Scientist: The target is membrane-associated guanylate kinase, WW and PDZ domain-containing protein 3-like, from Notothenioidei.

Target sequence: MSRTLKKKKHWSGKVVECAVSWGNLGDFGTVVEVLGGAELGQFPYLGQMKLDVLVCHVGKLPYYGDVLLEVNGTPVSGLTNRDTLAVIRHFREPIRLKTVKPA

Starting nanobody, numbered sequentially: QVQLVESGGGLVQAGGSLRLSCAASGRTDSIKLMGWFRQAQGKEREFVATIAWRSGATYYTNSVKGRFTISRDDATNTVYLQMNSLKPEDTAIYYCAAIPNSRYYNLYNSNYYAYWGQGTQVTVSS

Modelled complex:
């Protein structure tokens, strides 16, 4: 809606949401890699995932490379990697992830 | 191609305990979550508890939290539901169910469970 056809897209535009838990078996970042971040001139994006540990409460689990937009409604797309992980650690599982496939 | 077989249902006095078992056979490496739903007479089937097959993480509906414990035995591909402090409102047919490997599901919603057992009756008398 706020995006136009003339803007350069950084991702596919199809937003996906899921509510996930990992059984509180350590930090989220040890179960799902959070890569990139503002300090690298990149959006935070997801890397390798321990799919046998992640549990989807509702929705669709993201894939390797998907850009992380929000955590429980808190925008993270402009944050450093460290600050993104700090936002995640603020919440108890399950957490809601809003993601999008990269362009 | 997963078969689920429940056992352990029966009649018990309020405050008592029962242990339900569900043995999985076939392509058990395809199971993501395995758990229990129940259906009381005249009501819709409702989520009770589920366990993540690989990690062992457990999830419960609020009304059974602290009273029911779900567990698994990896060696026998069996999931257990230990039901303590049973109440008459726990009376229902209990179904074992499993979600296969998938990235899209709702662990609380019976529609996402592809495999089901036959059901076992639990009756809690007052």
């Amino acid at each position: 809606m706020s995006r136009t056809l003339k803007k350069k897209k950084h991702w596919s535009g199809k937003v996906v949401e899921c509510a996930v838990s990992w059984g509180n078996l350590g930090d989220f970042g040890t179960v799902v890699e959070v890569l990139g971040g503002a300090e690298l001139g990149q959006f935070p994006y997801l890397g390798q995932m321990k799919l046998d540990v992640l549990v989807c409460h509702v929705g669709k689990l993201p894939y390797y490379g998907d850009v992380l937009l929000e955590v429980n409604g808190t925008p993270v797309s402009g944050l450093t990697n460290r600050d993104t992980l700090a936002v995640i650690r603020h919440f108890r599982e399950p957490i809601r992830l809003k993601t999008v496939k990269p362009a | 191609q997963v078969q689920l077989v429940e056992s352990g249902g029966g009649l018990v006095q309020a405050g008592g305990s029962l242990r339900l078992s569900c043995a999985a056979s076939g392509r058990t490496d395809s199971i993501k979550l395995m758990g229990w739903f129940r259906q009381a007479q005249g009501k819709e089937r409702e989520f009770v508890a589920t366990i993540a097959w690989r990690s062992g993480a457990t999830y419960y509906t609020n009304s059974v939290k602290g009273r029911f414990t779900i567990s698994r035995d990896d060696a026998t591909n069996t999931v257990y539901l230990q039901m303590n402090s049973l109440k008459p409102e726990d009376t229902a047919i209990y179904y074992c169910a499993a979600i296969p490997n998938s990235r899209y599901y709702n662990l609380y919603n019976s529609n996402y469970y592809a495999y089901w057992g036959q059901g076992t009756q639990v009756t809690v008398s007052s």

Colleague: All structures and mutation effects here are inferred from computational predictions rather than measured.

Scientist: In the binder's CDR3, Y105 rests against target C56 and hydrogen-bonds to the backbones of C56 and G59. Is Y105D a gain-of-affinity mutation?

Colleague: No, predicted affinity falls sharply, and no reliable binding pose emerges. A short, charged aspartate probably cannot replace the ring's packing.

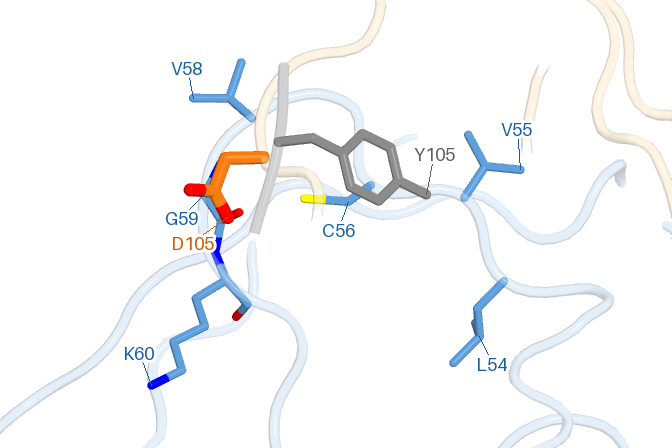
Y105D overlaid on the earlier pose, with the old side chain gray, the new one orange and target residues, including C56 and G59, blue. The close-ups each come from a single predicted structure, whose polar contacts are dashed; a bond that most other predictions lack is treated as absent in the text.

Scientist: CDR2's Y59 hydrogen-bonds to target S21 and lies against S21, V55 and H57. What does Y59Q do to binding?

Colleague: Decline, predicted to be steep. The binder's placement becomes uncertain. Glutamine can hydrogen-bond, so the missing aromatic surface may be the problem.

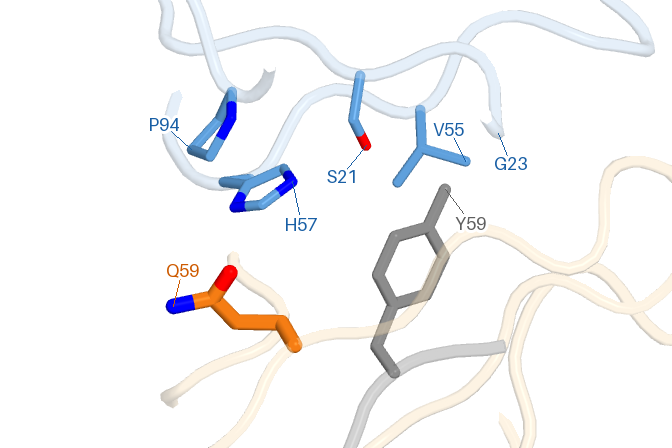
Y59Q with target S21, V55 and H57.

Scientist: Also in CDR2, R54 forms a salt bridge with target D52, while S55 grazes target L25, D52 and V53. Which way does affinity move with R54K/S55V?

Colleague: Upward in the prediction, making this variant the current lead. K54 touches target D52 without the salt bridge, the new valine packs against target V53, and binder Y59 loses its packing on S21. Added nonpolar contact may help, but neither mutation is tested alone.

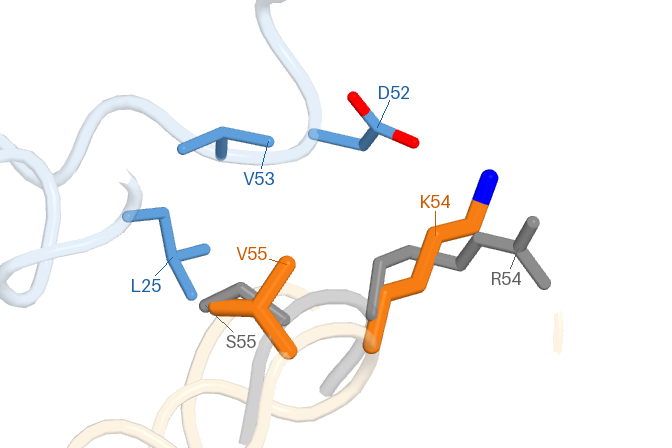
R54K/S55V with target L25, D52 and V53.

Scientist: CDR1's K32 hydrogen-bonds to the target backbone at L51 and L54. Binder A57 has no steady contact, and Y59 still meets target S21, V55 and H57. What would you expect from K32L/A57V/Y59A?

Colleague: Expect much weaker binding, with no dependable pose. Losing the lysine's hydrogen bonds or the tyrosine's ring could each explain it.

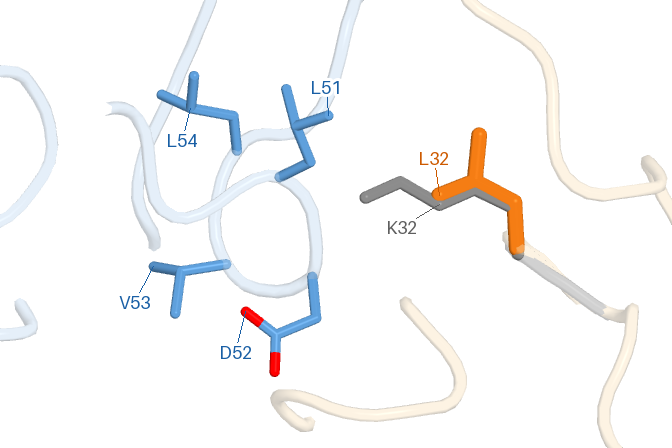
K32L overlaid on the earlier pose, with target L51 and L54.

Scientist: CDR3's L107 packs against target H57, and their backbones share a hydrogen bond. Is L107Q likely to make the binder stickier?

Colleague: No, it is predicted to be far less sticky, without a convincing pose. Glutamine could make the same backbone bond, suggesting that leucine's nonpolar side chain matters.

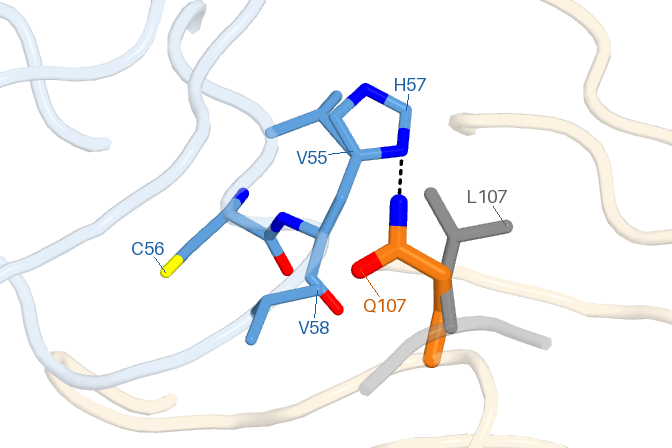
L107Q with target V55 through V58.

Scientist: Binder Y104, in CDR3, lies against target G59 and K60, while Y59 and L107 both touch target H57. Does Y59D/Y104V/L107Q gain affinity?

Colleague: No, computed affinity drops heavily and the pose is unresolved. L107Q was already damaging alone, and removing two rings may add to that.

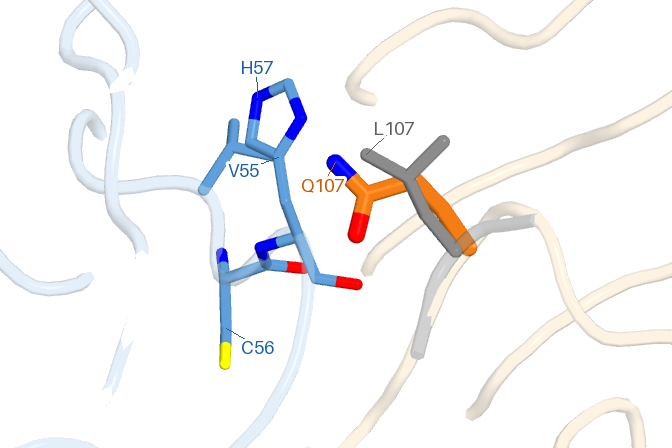
L107Q overlaid on the earlier pose, with target V55, C56 and H57.

Scientist: CDR3's Y108 both packs against target H57 and hydrogen-bonds to it. How would you sum up Y108I?

Colleague: A large predicted decline, with no trustworthy pose. Isoleucine has neither ring nor hydroxyl, and either could matter beside a histidine.

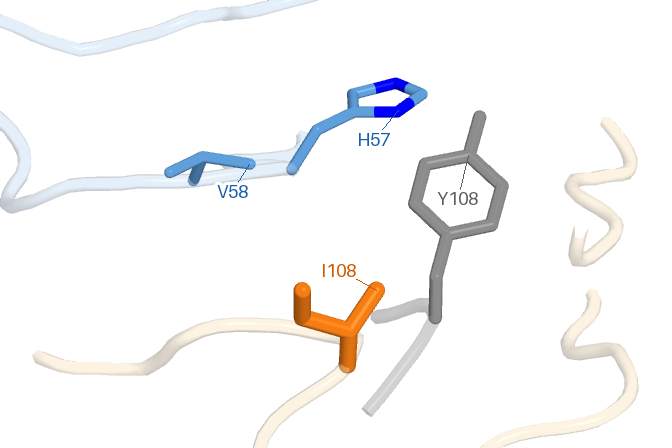
Y108I with target H57 and V58.

Scientist: CDR2's A52 only brushes target V55. Where does A52I take affinity?

Colleague: Far downward, as modelled. Isoleucine does pack against target V55, so the contacts don't explain the loss. Its branched bulk may fit poorly.

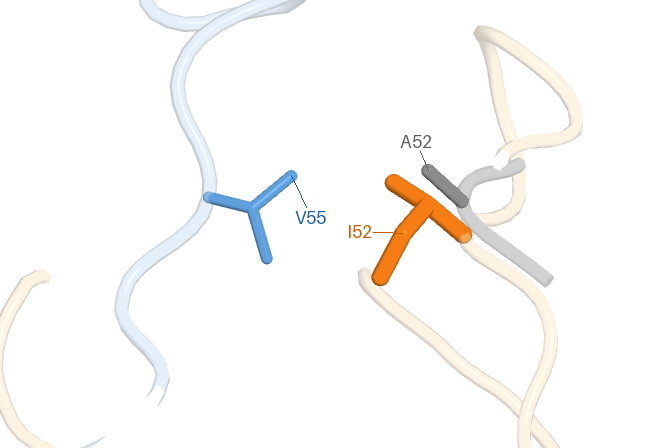
A52I with target V55.

Scientist: Binder A52 still brushes target V55, binder V55 touches target V53, and binder Y59 hydrogen-bonds to target S21. What should I expect from A52D/V55S/Y59F?

Colleague: Expect stronger binding; this becomes the current lead, retaining K54. Binder D52 packs against target V55, and the restored S55 grazes target D52 and V53. F59 still lies on target V55 and H57, so the hydrogen bond to S21 appears dispensable. No single mutation can take the credit.

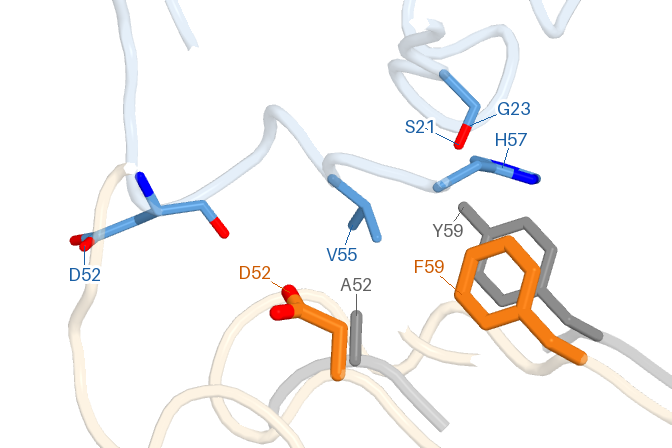
A52D/Y59F with target S21, V55 and H57.

Scientist: With binder D52 now against target V55, would D52F be stickier?

Colleague: No, far less sticky by prediction, and the pose is uncertain. Together with the isoleucine result, this suggests limited room for large hydrophobic residues.

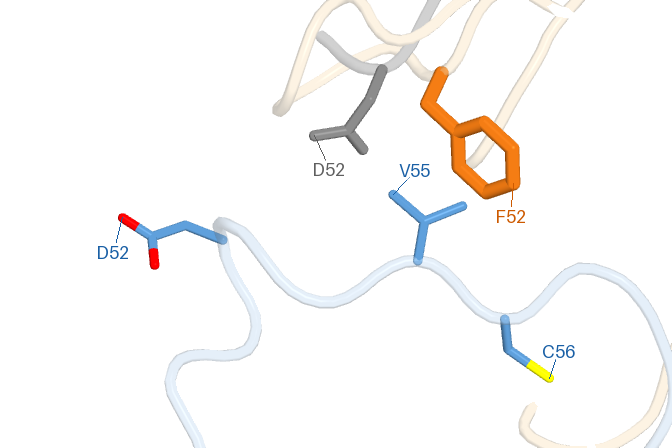
Binder D52F with target D52, V55 and C56.

Scientist: In the current lead, K54 does form a salt bridge with target D52, and Y105 holds target C56 and G59. Does K54H/Y105E raise affinity?

Colleague: No, predicted affinity is much lower, with no settled pose. Mostly neutral histidine would weaken the charge pairing, and glutamate may share aspartate's problem at 105.

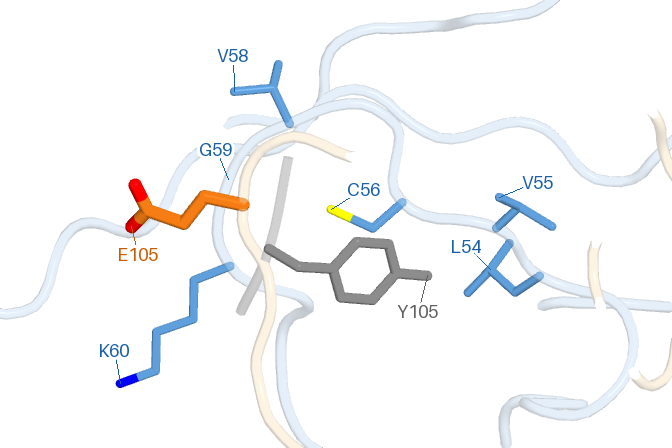
Y105E overlaid on the earlier pose, with target C56 and G59.

Scientist: CDR1's L33 now just skims target V55, and CDR3's N106 rests on target V58. A verdict on L33Y/N106I?

Colleague: Decline, and a large one in the model. No reliable pose remains. Tyrosine's bulk or the loss of asparagine's polar amide might disturb the loops, but the effects can't be separated.

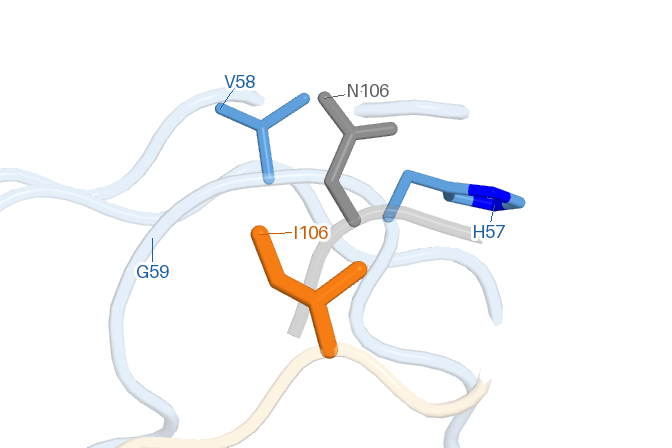
N106I with target H57, V58 and G59.

Scientist: CDR3's R103 hydrogen-bonds to the target backbone at L61 and P62 and packs against Y63. Binder Y104 touches target G59 and K60, and Y108 holds target H57. Which way does R103F/Y104V/Y108W move affinity?

Colleague: Steeply downward in the prediction, leaving the pose unclear. Phenylalanine cannot donate arginine's side-chain hydrogen bonds, and tryptophan may not fit where tyrosine does, though any of the three mutations could contribute.

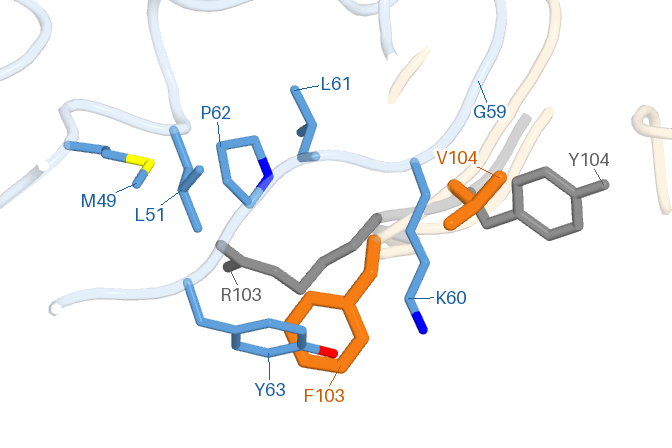
R103F/Y104V overlaid on the earlier pose, with target G59 through Y63.

Scientist: Binder S55 grazes target D52 and V53, R103 engages target L61 through Y63, and N106 meets target V58. What would S55N/R103H/N106Y do?

Colleague: Expect far weaker binding, without a credible pose. Histidine may lack arginine's reach, or tyrosine may crowd position 106.

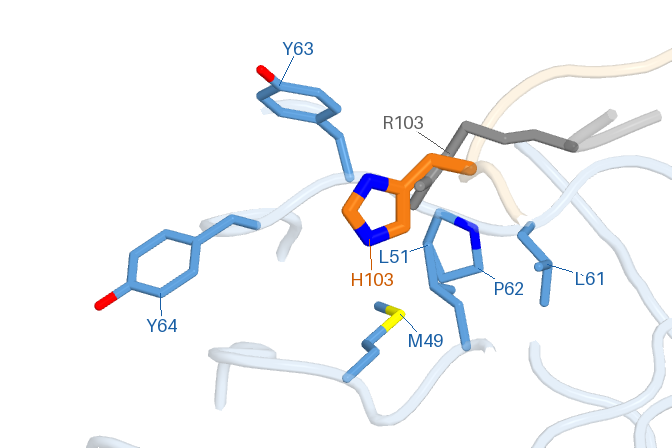
R103H with target L61, P62 and Y63.

Scientist: Binder Y104 still lies against target G59 and K60. Is Y104E likely to be stickier?

Colleague: Yes, it is predicted to be stickier and becomes the current lead. E104 keeps the contact with K60 but loses G59. A negative charge near that lysine plausibly helps, although no salt bridge appears.

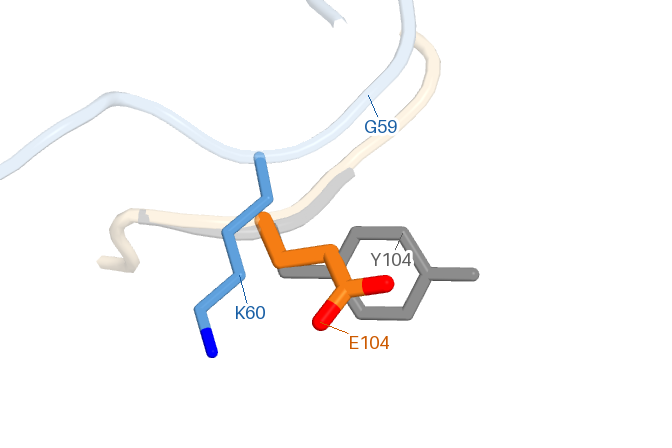
Y104E with target G59 and K60.

Scientist: Binder Y105 retains its packing on target C56 and its hydrogen bonds to C56 and G59. Is Y105M a gain in affinity?

Colleague: No, predicted affinity falls. Methionine keeps the C56 packing and the G59 backbone bond, and binder Y108 gains contact with target V58. The hydrogen bond to C56 disappears, however, suggesting that tyrosine supplies more than nonpolar bulk.

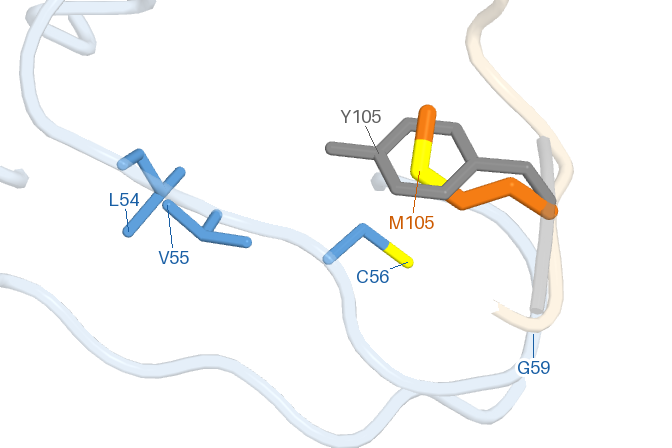
Y105M with target C56 and G59.

Scientist: Which design is best overall?

Colleague: The one carrying A52D/R54K/Y59F/Y104E. Its interface is confidently modelled, and its predicted binding is far better than the starting nanobody's.

Final sequence: QVQLVESGGGLVQAGGSLRLSCAASGRTDSIKLMGWFRQAQGKEREFVATIDWKSGATFYTNSVKGRFTISRDDATNTVYLQMNSLKPEDTAIYYCAAIPNSREYNLYNSNYYAYWGQGTQVTVSS

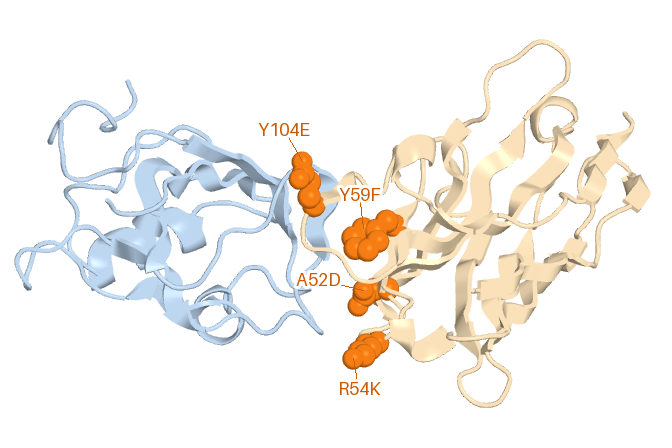
The final complex, with the target pale blue, the binder pale orange and side chains that differ from the start as orange spheres.

Scientist: So what does this target want from a binder?

Colleague: The predictions favor a CDR3 that follows the target from C56 to Y63, pairing backbones through binder R103, Y105 and L107. Single mutations support tyrosine at 105 and 108 for packing plus hydrogen bonding, nonpolar leucine at 107, and glutamate at 104 beside target K60.

In CDR2, they favor an aromatic ring at 59 against target V55 and H57, a compact residue at 52, and probably a positive charge at 54 facing target D52. Binder K32, R103 and N106 also look worth keeping, though they change only alongside other mutations.

The predictions argue against bulky hydrophobic residues at binder position 52, acids at 105, glutamine at 107, and removing the rings at 59, 105 or 108.